User: How can a binder grip a site where exposed hydrophobic side chains lie among lysines, glutamates and histidines? The target is 7,8-dihydroneopterin aldolase.

Target sequence: MASPSTSHMDIPKGDKLVLRGLKFHGYHGVKPEETKLGQKFLVDVDAWMDLRPAGKSDCLSDTLSYTDIYRIVKEIVEGPPRKLLENVAELIASTTLNRYPQVSAVRVQVGKPHVAVQGPVDYLGVEIIRHRNLDV

Starting minibinder: GLAMKNYRLRKARQLYRQYLRAYELAFKIEDKLSEADIQKVIGYIKAYDKYLDAYVDLVNDDNADEDAIKYNFDQAEKALNKMQAFLEKKAAE

Folding the sequences together gives this model.
């Protein structure tokens, strides 16, 4: 039984579902203006799962809909405010893994793209990777 | 061309800086804003974000419709101007 990693992102391999540039207005943060006025959050998600069955069958029941993951992200980002982007990302990843057993790993990137139009910093954010724990 | 694309992105950055000033003003005068006022400001923010994002996407698309580019910039600017005017009125009360 391998010890879980405490501080590293392990890069998942294989097939994945890809969502890029999900944008929702949310109230996450610790500054009063963030929690009162809110701002746009940008979310990217990778969800690793075997896509070969759906690729062969052309059946929706053999895959996970992009809409399902989109709904999780929207629900969390537009939902109850969190203090840390780390917590927002964690909730997206854990909810996806808990809800969809066929997903073996999730990468979530959450950022605040207020400077994304121009400047030396396109946005500030966090990126996490979470693997389904095979020991459970 | 490239010159027009650069001009349009410069316009987006100018509008974004104006937005940041309005956002800061809203926070500065928050004690003068009712809950309903705050929701109205949020509505302007969401409208501005939507149209500016669309504008930037279209500007970066070499095949974009010129009328669509103009429409989205005008809508983003309109939302921002409404936000700013509303906040300036509240600041003066």
């Amino acid at each position: 039984m391998a010890s879980p990693s405490t501080s590293h992102m392990d890069i998942p391999k294989g097939d994945k579902l890809v969502l890029r540039g999900l944008k929702f207005h949310g109230y996450h943060g610790v500054k009063p203006e963030e929690t009162k006025l809110g701002q746009k959050f940008l979310v990217d998600v990778d969800a690793w799962m075997d896509l070969r069955p759906a690729g062969k069958s052309d059946c929706l029941s053999d895959t996970l809909s992009y809409t399902d993951i989109y709904r999780i992200v929207k629900e969390i980002v537009e939902g109850p405010p969190r203090k840390l982007l780390e917590n927002v990302a964690e909730l997206i990843a854990s909810t996806t893994l808990n809800r969809y057993p066929q997903v073996s790993a999730v990468r979530v990137q959450v950022g605040k793209p207020h400077v994304a139009v121009q400047g030396p910093v396109d946005y500030l954010g966090v990126e996490i990777i979470r693997h389904r724990n095979l020991d459970v | 061309g490239l010159a027009m694309k650069n001009y349009r992105l410069r316009k987006a950055r100018q509008l974004y800086r104006q937005y940041l000033r309005a956002y800061e003003l809203a926070f500065k005068i928050e004690d003068k804003l009712s809950e309903a006022d705050i929701q109205k400001v949020i509505g302007y923010i969401k409208a501005y974000d939507k149209y500016l994002d669309a504008y930037v996407d279209l500007v970066n698309d070499d095949n974009a419709d010129e009328d669509a580019i103009k429409y989205n910039f005008d809508q983003a600017e309109k939302a921002l101007n409404k936000m700013q005017a509303f906040l300036e009125k509240k600041a003066a009360e």

Reply: It has to cover the nonpolar surface while leaving polar groups either partnered or in water. All structures here are models, and the binding outcomes are predicted from them, not measured. Each step is compared with the baseline, the best design so far.

User: What about E to Q at position 30, I to L at 42 and I to Y at 45?

Reply: Together they are predicted to be harmful. Binder E30 loses the charge that pairs with target K36, and tyrosine may crowd target H25 and L37, but no reliable pose emerges to show the cause.

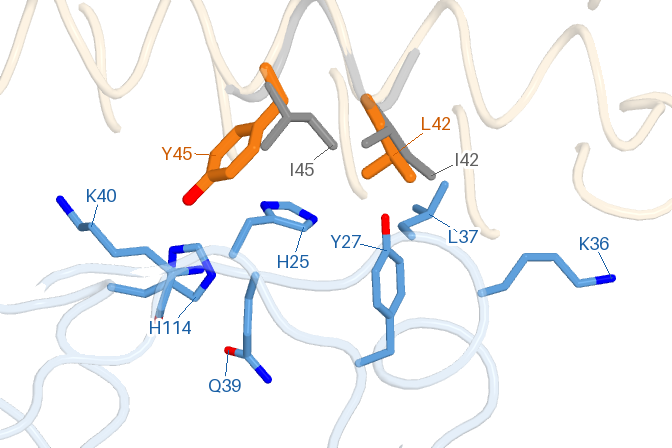
Replacements at 42 and 45, overlaid on the baseline pose near target H25, Y27 and L37, with old side chains gray, new ones orange and target residues blue. Only one of the repeated predictions is pictured each time, with dashes for its possible hydrogen bonds; the text counts only contacts that most of the models share.

User: And R to I at position 13, Y to I at 16 and K to L at 46?

Reply: Expect a weaker binder. The original residues lie against target Q118, H114/V115 and H25, respectively. The variant's placement is uncertain, and no single replacement can be blamed.

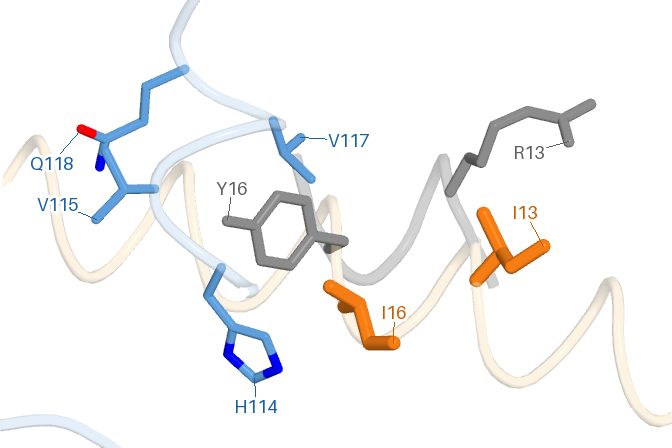
Isoleucine replacements at 13 and 16, with target H114, V115 and Q118.

User: Take A to E at position 12, V to I at 41 and I to V at 42.

Reply: These are predicted to be harmless, and the baseline stands. Binder E12 has no stable partner, and I41 only grazes target L37, as valine does. V42 keeps target L37 but gives up H25 and Y27.

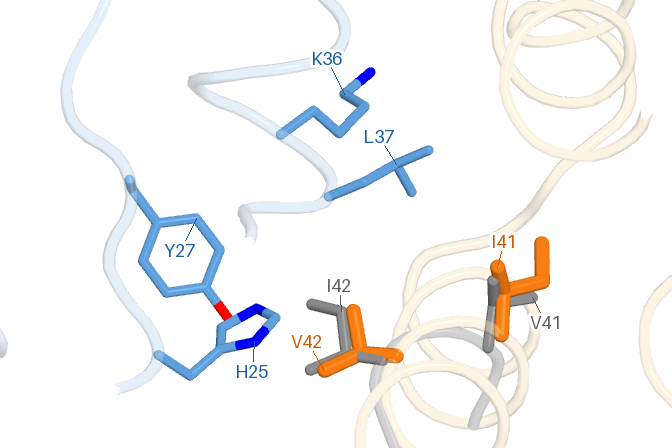
Replacements at 41 and 42, with target H25, Y27 and L37.

User: What does Y to Q at position 16 do?

Reply: It is predicted to be helpful and enters the baseline. Tyrosine rests on target H114 and V115, whereas glutamine merely brushes H114, so the contacts do not explain the gain.

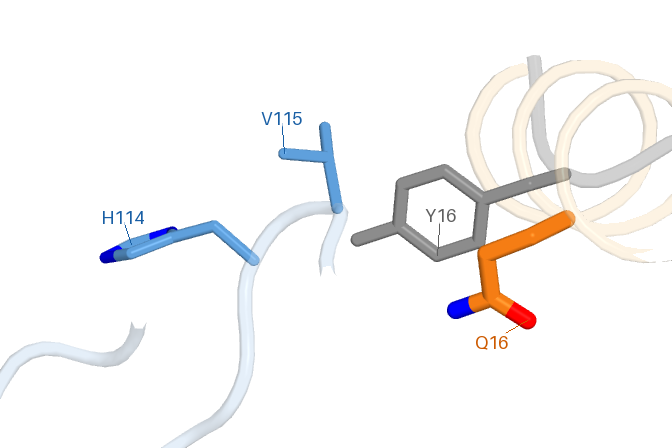
Y to Q at position 16, beside target H114 and V115.

User: K to H at position 5?

Reply: The expected effect is neutral, so it is not kept. Neither residue steadily touches the target, although binder I38 loses contact with target K36.

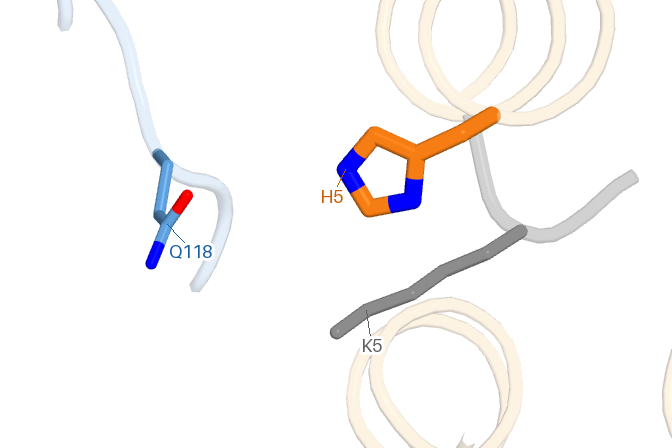
K to H at position 5, with target Q118.

User: L to N at position 2?

Reply: It is predicted to be harmless, leaving the baseline alone. Neither side chain engages the target.

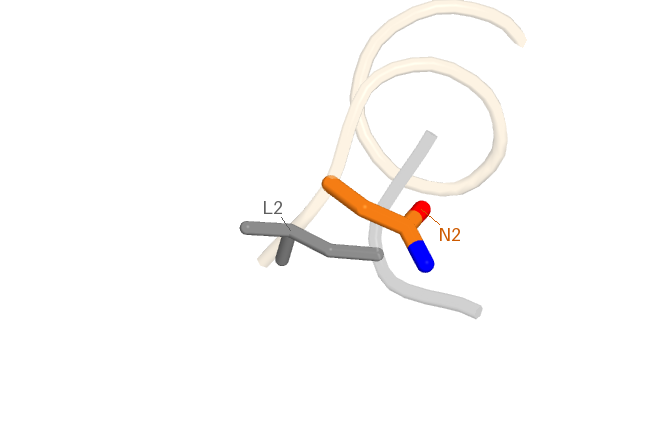
L to N at position 2, with no target residue nearby.

User: How does I to V at position 42 fare alone?

Reply: Predicted binding is about the same, and isoleucine stays. The shorter valine loses target Y27 but retains L37, which may be the more important partner.

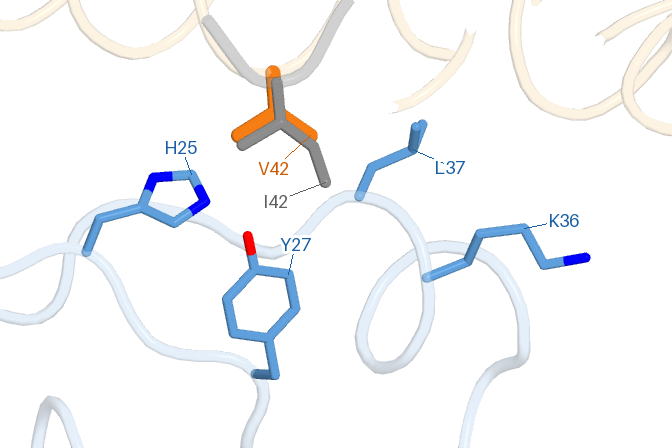
I to V at position 42, near target Y27 and L37.

User: Consider K to R at position 5, Q to V at 16 and D to V at 49.

Reply: A much weaker binder is expected, with no dependable pose. In the baseline, Q16 skims target H114 and D49 skims target K40. Removing an acid near that lysine could matter, though this step does not isolate it.

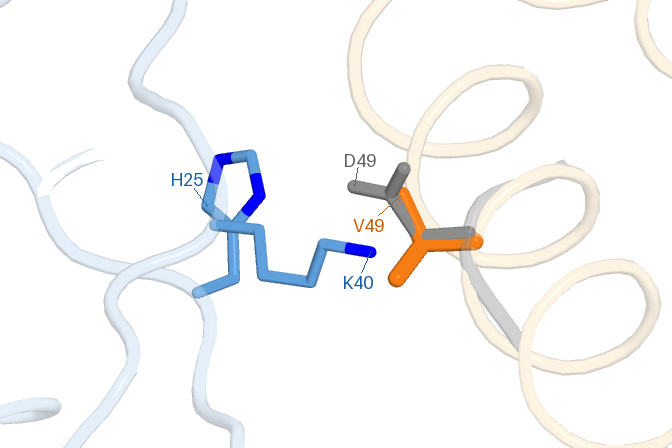
D to V at position 49, overlaid on the baseline pose near target H25 and K40.

User: What of R to W at position 13, Q to S at 16 and F to K at 27?

Reply: The set is predicted to be harmful. Tryptophan touches target V117 less than arginine does, and serine loses target H114. Lysine gives up phenylalanine's contact with target P32 and forms a salt bridge to E33, but sits near target K31, which may repel it. Added packing on target L37 and K40 does not compensate.

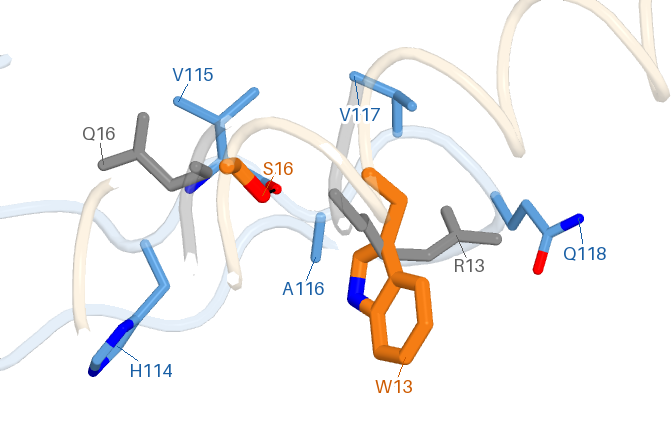
Replacements at 13 and 16, along target H114 to Q118.

User: And Y to F at position 23, E to Q at 30 and N to S at 60?

Reply: This is expected to be a weaker binder, and its pose is unresolved. Binder Y23 hydrogen-bonds to the backbone of target E33 and G38 through a hydroxyl that phenylalanine lacks. Glutamine cannot keep the salt bridge to target K36. Either loss could contribute, while binder N60 has no steady contact to lose.

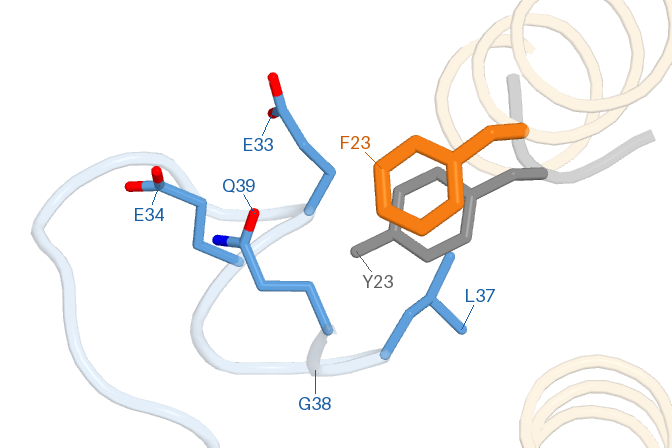
Y to F at position 23, with target E33, L37 and G38.

User: I to T at position 42?

Reply: That replacement is predicted to be harmful. Threonine touches target H25 instead of Y27 and L37, and new packing by binder L20, E30 and V41 does not make up for it. Since similarly sized valine is tolerated, polarity is the likely problem.

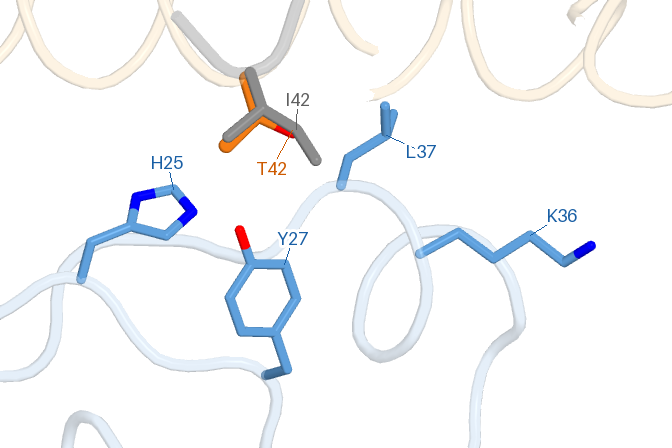
I to T at position 42, among target H25, Y27 and L37.

User: What about I to M at both positions 42 and 45?

Reply: Expect a far weaker binder, with no trustworthy placement. Binder I42 rests on target Y27 and L37, and I45 grazes target H25 and L37. Long, flexible methionines may fit there less well than compact, branched side chains.

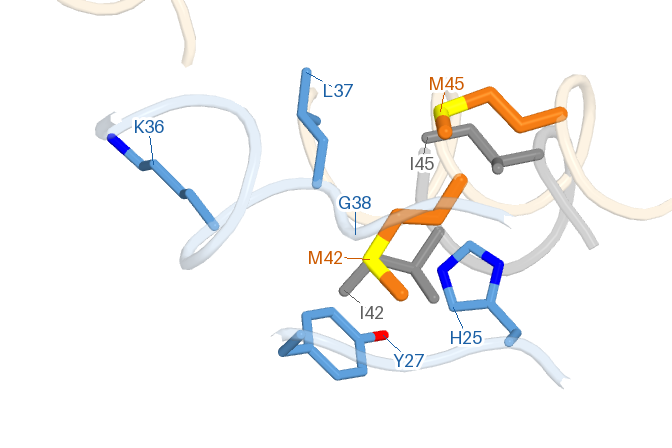
Methionine replacements at 42 and 45, near target H25, Y27 and L37.

User: Take I to T at position 45, D to W at 49 and D to S at 53.

Reply: They are predicted to be very harmful. Both acids near target K40 disappear, including binder D53, which forms a salt bridge to it and touches target K23. Lost charge pairing is plausible, but there is no reliable pose to check.

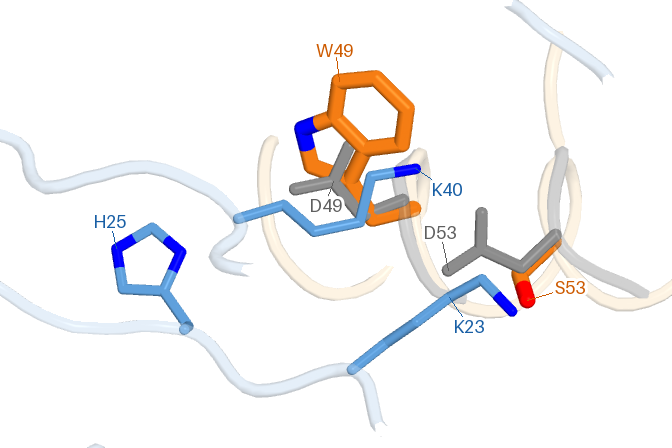
Replacements at 49 and 53, overlaid on the baseline pose near target K23, H25 and K40.

User: How about F to R at position 27 and E to L at 30?

Reply: A much stronger binder is expected, and both enter the baseline. Arginine keeps target E33 but loses P32. Leucine trades the salt bridge with target K36 for packing across P32, E33, K36 and L37, and binder V41 also settles against L37. Charged side chains have nonpolar stems, and covering them may be worth more than an exposed ion pair, though neither replacement is tested alone.

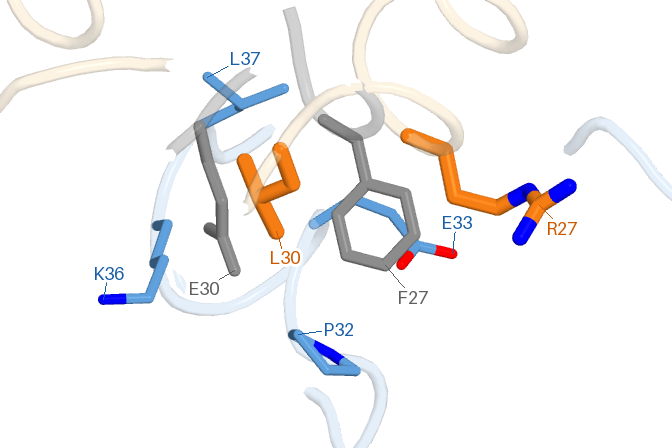
Replacements at 27 and 30, with target P32, E33, K36 and L37.

User: And A to W at position 26, I to Q at 45 and D to R at 53?

Reply: The combination is predicted to be very harmful. The binder adopts a different pose: positions 26 and 45 leave target L37 and H25 for P53 and C59, and both hydrogen-bond to target D62. Arginine loses aspartate's contacts with target K23 and K40. Added bulk and reversed charge may disfavor the original site.

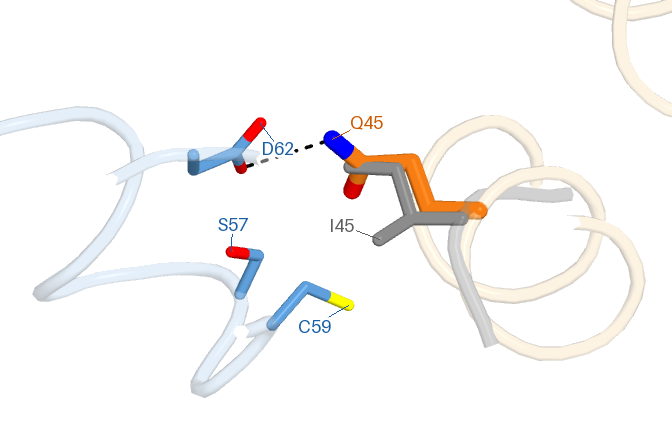
I to Q at position 45 near target S57, C59 and D62, with the baseline binder overlaid on the variant's pose.

User: What does I to V at position 42 do in this baseline?

Reply: Again it is predicted to be harmless and is not kept. Valine holds target L37 without reaching Y27, while binder I38 slips off L37.

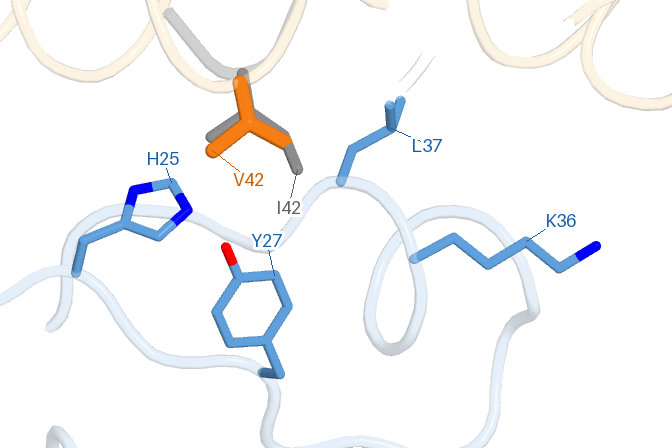
I to V at position 42, beside target Y27 and L37.

User: Consider R to A at position 27, K to I at 46 and L to S at 52.

Reply: The three are predicted to be helpful together and join the baseline. Position 27 still touches target E33, 46 still touches target H25, and 52 still has no steady partner. Elsewhere, binder Q16 gains hydrogen bonds to target H114 and the P113 backbone, and binder D49 gains a salt bridge to target K40. The benefit may therefore come from subtly better seating.

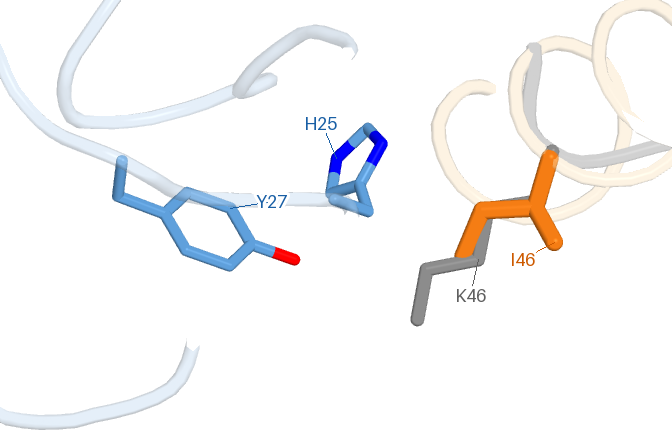
K to I at position 46, with target H25 and Y27.

User: Y to F at position 19?

Reply: No real change in binding is expected, so tyrosine stays. Both rings lie against target H114, suggesting that this hydroxyl is dispensable.

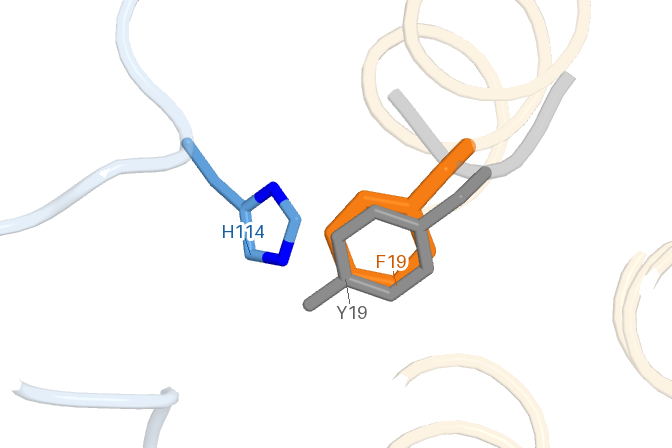
Y to F at position 19, beside target H114.

User: And I to L at position 42 with I to W at 46?

Reply: The pair is predicted to be harmful. Position 42 keeps target Y27 and L37, and 46 keeps H25. However, binder Q16 and D49 lose hydrogen bonds to target H114, and binder I45 loses target H25. The new shapes may nudge the helices out of place.

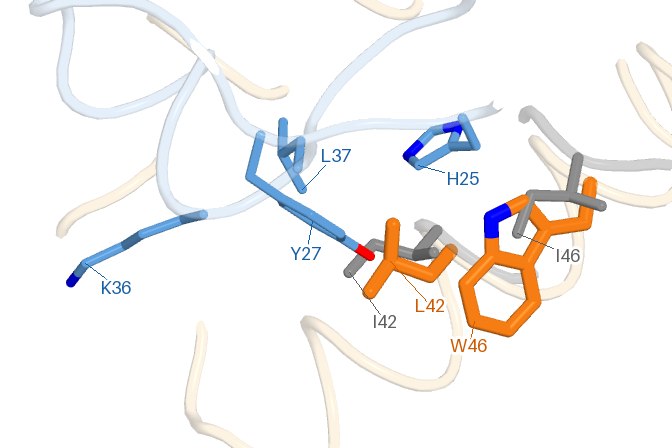
Replacements at 42 and 46, with target H25, Y27 and L37.

User: Which design comes out best, and what does this target want?

Reply: The best carries Q16, A27, L30, I46 and S52, and is expected to be a much stronger binder than the start.

Its sequence: GLAMKNYRLRKARQLQRQYLRAYELAAKILDKLSEADIQKVIGYIIAYDKYSDAYVDLVNDDNADEDAIKYNFDQAEKALNKMQAFLEKKAAE

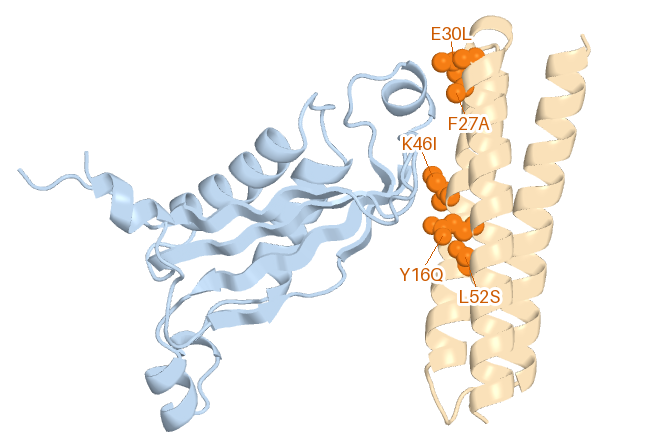
The whole complex, with the target pale blue, the binder pale orange and side chains that differ from the start as orange spheres.

The predictions favor a nonpolar center. Binder L30 covers target P32, E33, K36 and L37, and a small alanine suffices beside it at 27. Binder I38, V41 and I42 gather around target L37, with valine also acceptable at 42, while binder I45 and I46 cover target H25.

Around that center, they favor matched polar partners: binder Y23 for the backbone of target E33 and G38, binder Q16 for target P113 and H114, and acids at 49 and 53 for target K40. An aromatic ring at 19 and leucine at 20 also rest on target H114.

They disfavor polar threonine at 42. Less certainly, because these replacements come in groups, they argue against removing the acids, dropping the hydroxyl of binder Y23, or putting longer or bulkier side chains at 42, 45 and 46.